Interviewer: The target is the LexA repressor: MVKKKDEIYHFIIAYMKENLISPTVREICDGVGLKSTSSVYSHLKTLQKQNLITMREGEPRTIRPVGYEIVRIPDETE

The starting nanobody is: QVQLVESGGGLVQAGASLRLSCAASGSGLSASFYRMGWYRQAPGKQRELVAAINDDGDDINYADSVKGRFTISRDRAKNMVYLQMNSLKPEDTAVYYCNFLGISGDDGFFSWGQGTQVTVSS

Structure prediction before any mutation:
Amino acid sequence: MVKKKDEIYHFIIAYMKENLISPTVREICDGVGLKSTSSVYSHLKTLQKQNLITMREGEPRTIRPVGYEIVRIPDETE
Amino acid sequence: QVQLVESGGGLVQAGASLRLSCAASGSGLSASFYRMGWYRQAPGKQRELVAAINDDGDDINYADSVKGRFTISRDRAKNMVYLQMNSLKPEDTAVYYCNFLGISGDDGFFSWGQGTQVTVSS
């Protein structure tokens, strides 16, 4: 059984792969079926403690998964 | 690796009902966890969640604007998700997209359908 913390982590990865920006806490709530942003924030603190994400508290769209980068691929590579 | 095909959209009058279906297929259905649901996007607006249900069927969420009118359900054996839309209003007019959130190993991924138009005339 996947824990809500893990669902949130993988939502963040999926969201950023598609959108290139971090999700807001509200977007995470909606995407994983939680009713309160405080519940999401509690899980985010746990993920941060486990060094799975970084974030700047109180600042929207600053969540980043550790070990991922967005890179520009030059047009002339293919 | 999940393909999603929506159906059931159309033009209806206010107060009518529609039932949307989403068929899922592909190797991503072997994910250890997934959540399927519906988002919608009206012209000039951001895509918004409508309803979602997890793979076990015990975790369901709705947007406040549709609670009491829309019901999400699924047929696990057929890999289908349904959205029963009752008491439709003009503000429900949008393209409805089936969505899949999956977890496979350490990867999280989305898949989206092509969308089905729902139009509600007053």

Designer: All structures and binding effects here are computed, not measured.

Interviewer: What does N61D+D107V do to the nanobody?

Designer: Its Asn61 hydrogen-bonds to the target's Asp30 backbone and rests against Gly33, while its Asp107 forms a salt bridge with target Lys17. The pair is predicted to weaken binding greatly, leaving no reliable pose. Valine cannot keep the bridge, and the new aspartate may repel Asp30. The starting design remains the template, the best so far.

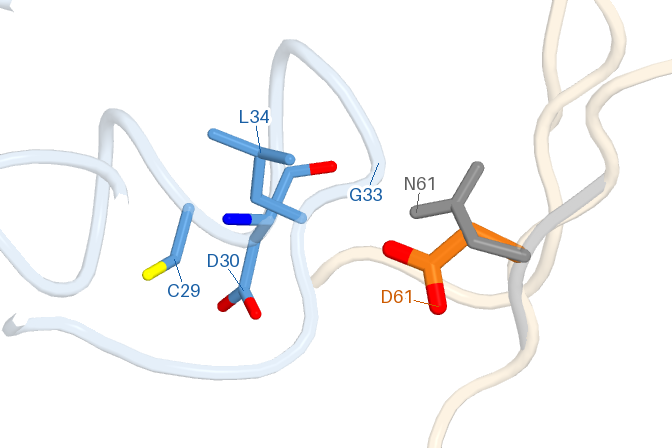
N61D overlaid on the template's pose, with the old side chain gray, the new one orange, and target Asp30 and Gly33 blue. Each close-up shows one of several predicted models, with close polar atoms joined by dashes; a bond that most other predictions lack is treated as absent in the text.

Interviewer: And D106E+G108E+F109L, all in the binder's CDR3 loop?

Designer: Asp106 grazes target His10, Ile13 and Tyr68, Phe109 brushes target Ala14 and Lys17, and Gly108's backbone hydrogen-bonds to that lysine. The modelled interface deteriorates sharply, with no dependable contacts. Perhaps the loop needs glycine's flexibility, though any of the three could be responsible.

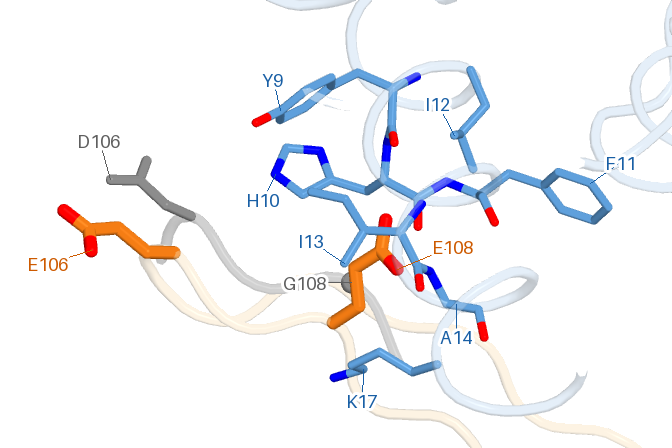
G108E and D106E overlaid on the template's pose near target His10, Ile13 and Lys17.

Interviewer: What about I103Y+G108T+F110I?

Designer: Besides Gly108, this replaces Ile103, which lies against target His10, and Phe110, which covers target Phe11, Ala14, Tyr15 and Glu18. The candidate is predicted to be very harmful and has no clear placement. Isoleucine may cover that helical patch less well than a flat ring.

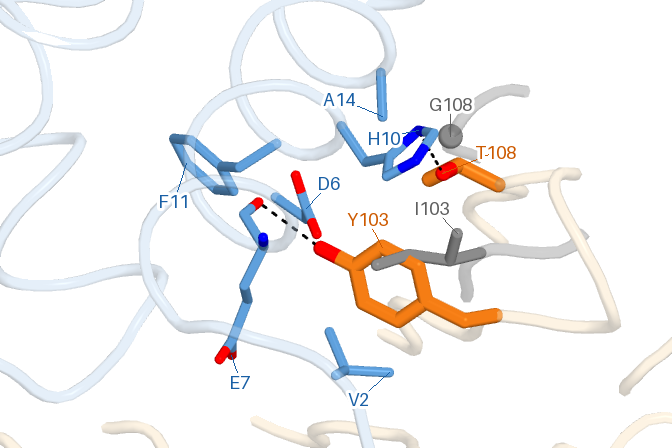
I103Y and G108T with target Glu7, His10 and Ala14.

Interviewer: How does R35N+N61T+L101M fare?

Designer: Binder Arg35 forms a salt bridge with target Glu7, sits near Lys4, and both touches Val32 and hydrogen-bonds to its backbone. Binder Asn61 holds the Asp30 backbone, and Leu101 meets target Phe11. The mutations are expected to reduce affinity substantially. No settled pose emerges, possibly because asparagine lacks arginine's reach and charge.

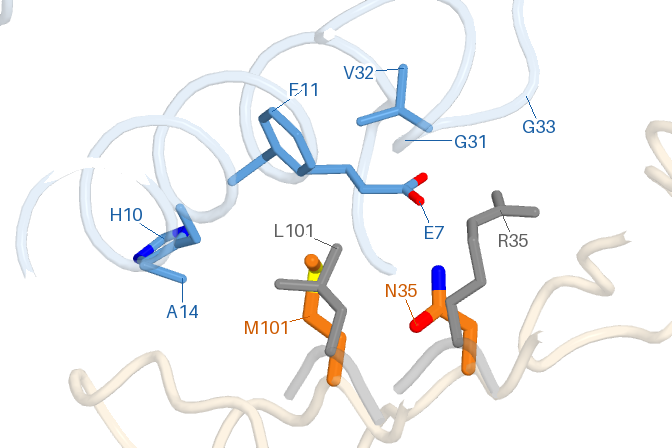
R35N and L101M superimposed on the template's pose beside target Glu7, Phe11 and Val32.

Interviewer: What happens with I103S+F109Y?

Designer: Ile103 leans on target His10, and Phe109 only skims target Ala14 and Lys17. The modelled interface improves, and this candidate becomes the template. Serine and tyrosine keep the same partners, while binder Phe33 loses contact with target Val2. The contacts don't explain the gain, and neither mutation can be credited alone.

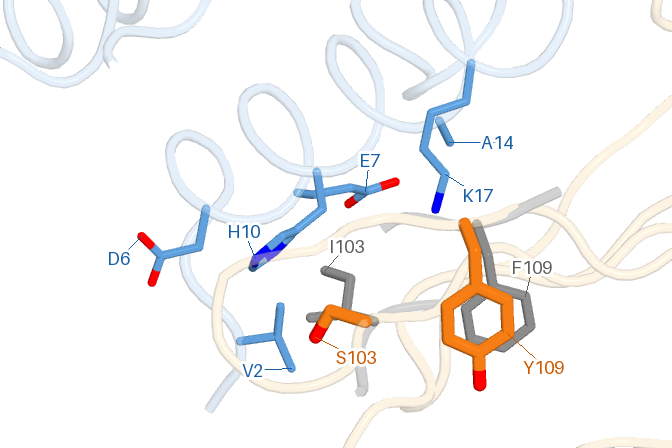
I103S and F109Y with target His10, Ala14 and Lys17.

Interviewer: On that template, what does R35D+D107Y+F110Y do?

Designer: Arg35 and Asp107 pair with target Glu7 and Lys17, and Phe110 covers the patch around target Tyr15. This is predicted to weaken binding severely, and the nanobody's position becomes uncertain. Neither salt bridge can survive, and Asp35 would probably repel Glu7.

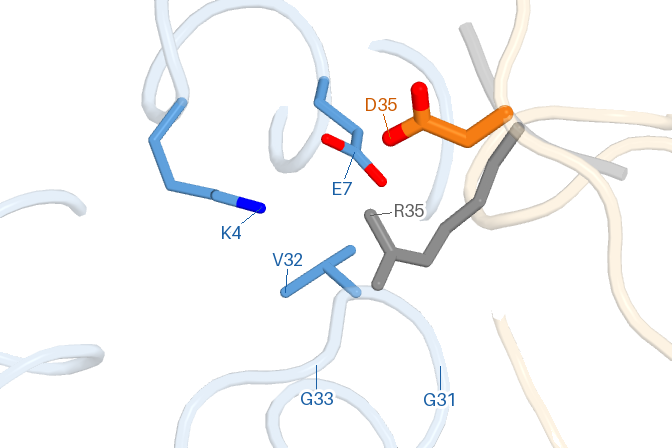
R35D overlaid on the template's pose near target Lys4, Glu7 and Val32.

Interviewer: And S103H+G108D?

Designer: Ser103 touches target His10, while Gly108 offers its backbone to target Lys17. The pair is predicted to be strongly harmful, yielding no trustworthy contacts. Aspartate might seem a good partner for lysine, but glycine allows backbone angles that other residues resist, which may matter more.

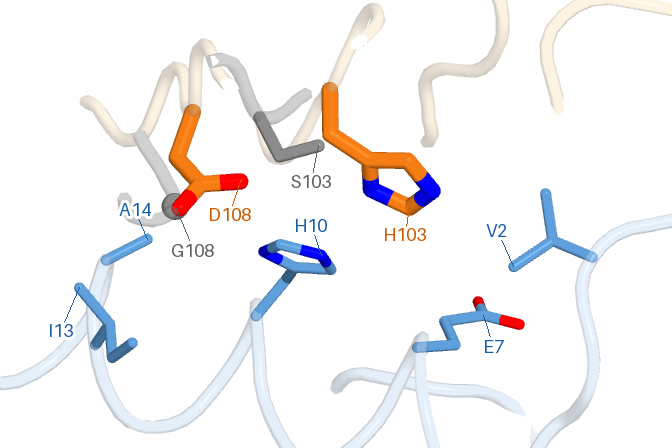
G108D and S103H with target His10, Ile13 and Ala14.

Interviewer: What about Y34W+R35S in CDR1?

Designer: In this template, Tyr34 lies against target Val2, Asp6, Glu7 and His10, hydrogen-bonding to the histidine. Arg35 links target Glu7 and Val32. The modelled interface deteriorates greatly and loses its defined arrangement. Serine cannot span that gap, and tryptophan may fit tyrosine's place poorly.

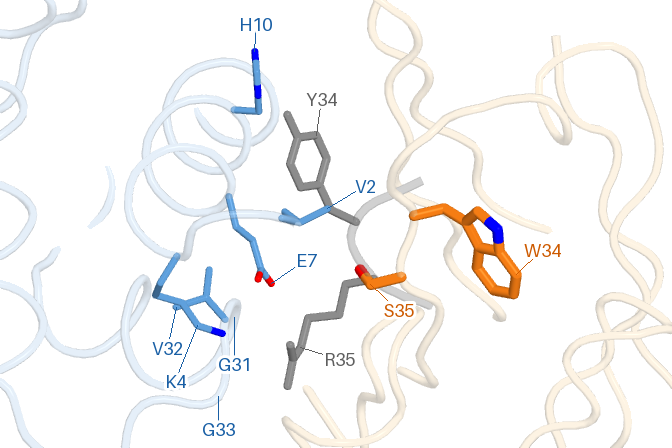
R35S and Y34W superimposed on the template's pose beside target Glu7, His10 and Val32.

Interviewer: How does R35K+F110V compare?

Designer: Arg35 engages target Glu7 and Val32, and Phe110 spreads over the target helix. The candidate is expected to reduce affinity markedly, with no convincing pose. Keeping a positive charge and a hydrophobic side chain seems insufficient: arginine's branched hydrogen-bonding group, phenylalanine's breadth, or both may matter.

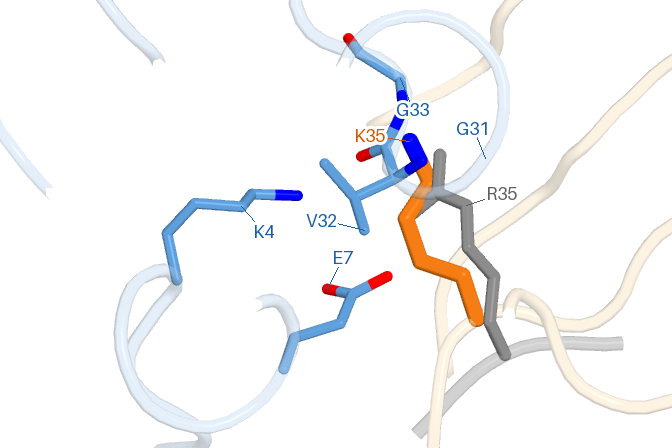
R35K overlaid on the template's pose near target Lys4, Glu7 and Val32.

Interviewer: And G102D+F110M?

Designer: Gly102 just reaches target His10, and Phe110 sits beside target Phe11 and Tyr15. These mutations are predicted to weaken binding greatly, leaving the contacts unresolved. Flexible methionine may substitute poorly for a ring, or aspartate may distort the loop.

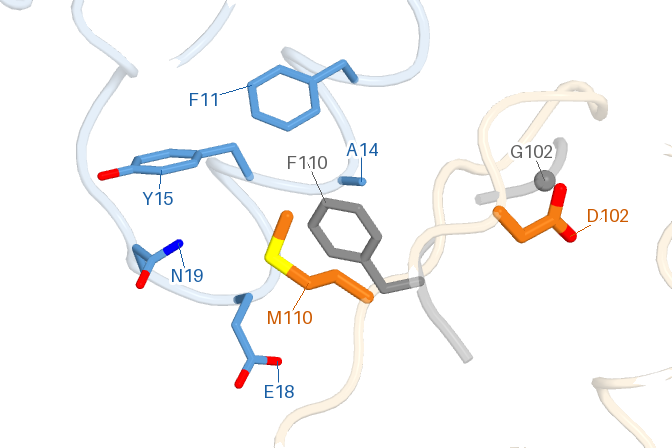
F110M and G102D with target Phe11, Ala14, Tyr15 and Glu18.

Interviewer: What does F33W+Y34M+L101P do?

Designer: Binder Phe33 has no persistent partner here, Tyr34 hydrogen-bonds to target His10, and Leu101 touches target Phe11. The combination is predicted to be very harmful, with no reliable placement. Methionine lacks tyrosine's hydroxyl, and proline could bend the base of CDR3.

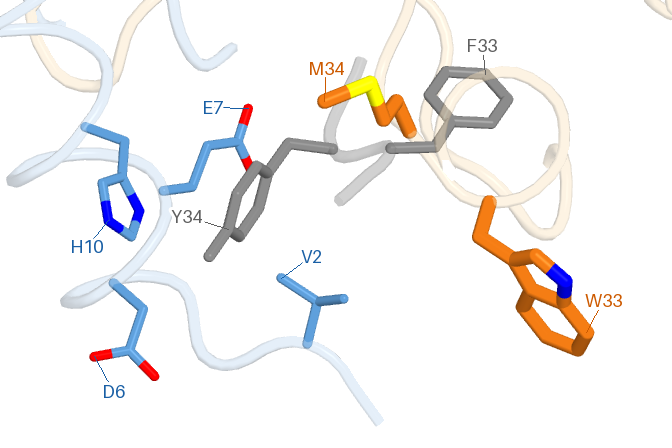
F33W and Y34M superimposed on the template's pose beside target Val2, Asp6, Glu7 and His10.

Interviewer: What about G102L+D107F?

Designer: Gly102 grazes target His10, and Asp107 pairs with target Lys17. The modelled interface deteriorates severely, and no pose stands out. Phenylalanine gives up the charge pairing, while leucine may crowd the loop.

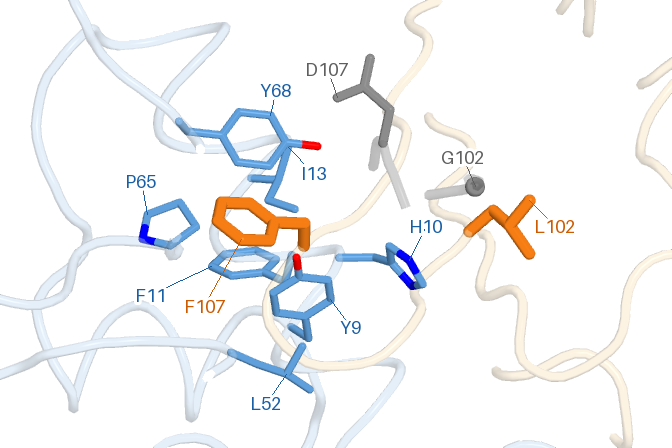
D107F and G102L overlaid on the template's pose near target His10, Ile13 and Tyr68.

Interviewer: How does D56S+L101F+S103I fare?

Designer: Binder Asp56 makes no lasting contact, Leu101 meets target Phe11, and Ser103 meets target His10. This candidate is expected to enhance affinity and becomes the template. Phe101 spreads across target Glu7, His10, Phe11 and Ala14, the restored Ile103 stays against target His10, and Phe33 regains target Val2. Binder Ser56 remains unengaged. The larger ring plausibly covers the helix better, although its effect isn't isolated.

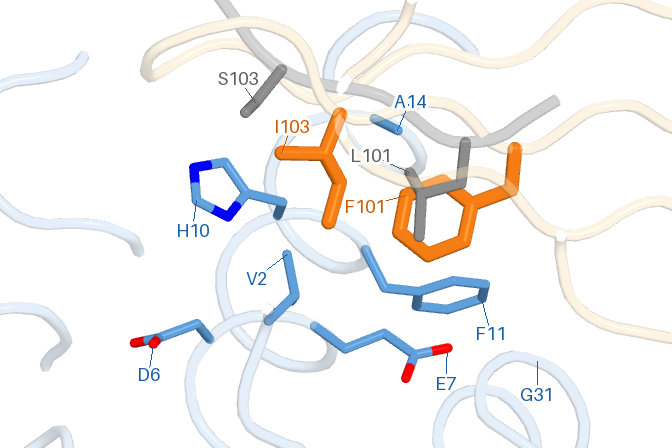
L101F and S103I with target Glu7, His10, Phe11 and Ala14.

Interviewer: From there, what about R35F+G105H+F110Y?

Designer: Arg35 holds target Glu7 and Val32, Gly105 brushes target His10, and Phe110 covers the patch around target Ala14. The mutations are predicted to weaken binding sharply, without a dependable pose. Phenylalanine cannot make arginine's polar bonds. Both candidates containing F110Y also lose Arg35, so tyrosine's own effect is unknown.

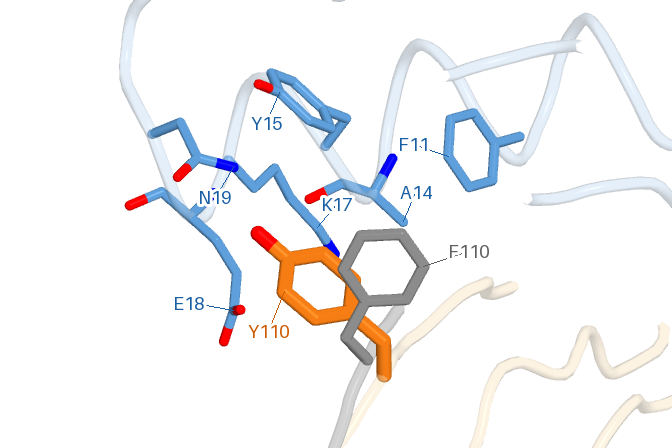
F110Y superimposed on the template's pose beside target Phe11, Ala14, Tyr15 and Glu18.

Interviewer: And F101Y+G108F?

Designer: Phe101 nestles among target Glu7, His10, Phe11 and Ala14, while Gly108 bonds to target Lys17. The pair is predicted to be highly harmful, leaving the placement unclear. Burying a hydroxyl could be costly, as could losing glycine's flexibility.

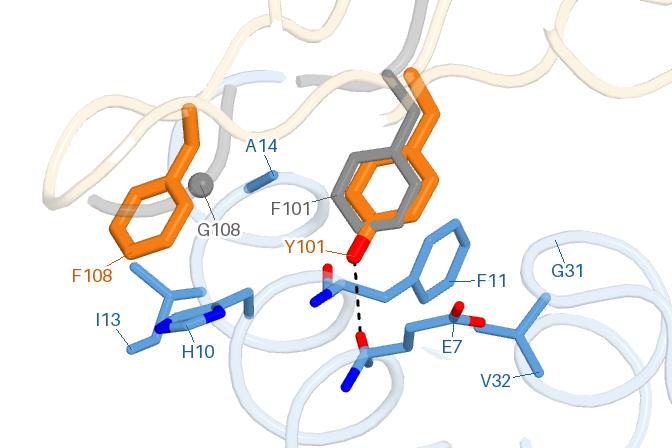
F101Y and G108F with target Glu7, His10, Phe11 and Ala14.

Interviewer: What happens with F101Y+I103S?

Designer: Phe101 occupies that same site, and Ile103 rests on target His10. This is expected to reduce affinity greatly, again with no settled pose. Since an earlier template tolerates Ser103, suspicion falls on tyrosine's hydroxyl, though serine might behave differently in this setting.

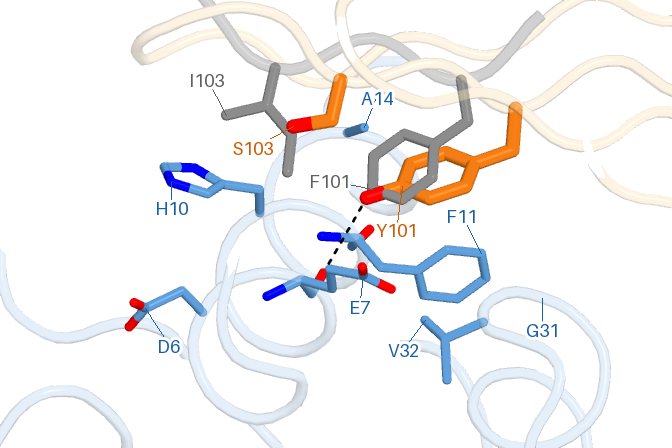
F101Y and I103S with target Glu7, His10, Phe11 and Val32.

Interviewer: Which design is best overall?

Designer: The template carrying D56S+L101F+F109Y, with position 103 back to isoleucine: QVQLVESGGGLVQAGASLRLSCAASGSGLSASFYRMGWYRQAPGKQRELVAAINDSGDDINYADSVKGRFTISRDRAKNMVYLQMNSLKPEDTAVYYCNFFGISGDDGYFSWGQGTQVTVSS

Together, these mutations are predicted to strengthen binding greatly over the start, with moderate confidence in the modelled interface.

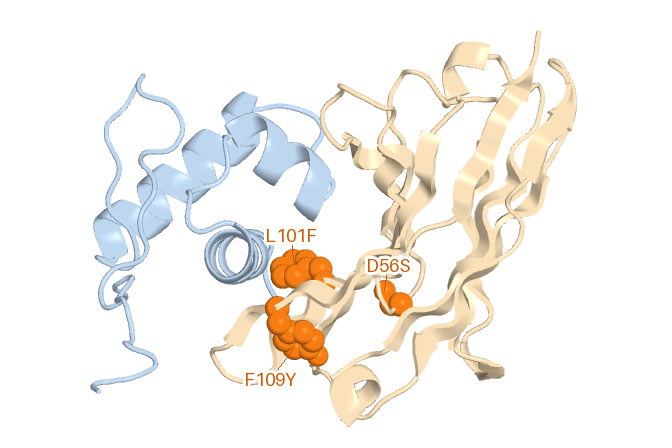
The final complex, with the target pale blue, the binder pale orange, and side chains that differ from the start as orange spheres.

Interviewer: What does this target want from a binder?

Designer: The predictions favor phenylalanines at binder positions 101 and 110, covering the target helix around Phe11 and Ala14. Polar contacts flank them: Arg35 with target Glu7 and the Val32 backbone, Asn61 with the target's Asp30 backbone, and Asp107 and the Gly108 backbone with target Lys17. Binder Asp59 and Trp112 also engage target Lys4 and Glu18, respectively, though no candidate varies them. Binder position 103 can accommodate isoleucine or serine, and 109 phenylalanine or tyrosine.

The predictions argue against replacing the binder's Arg35, Asn61, Asp107, Phe110, Gly102 or Gly108, and against tyrosine at 101. Because every candidate combines mutations, these preferences are inferences from recurring patterns.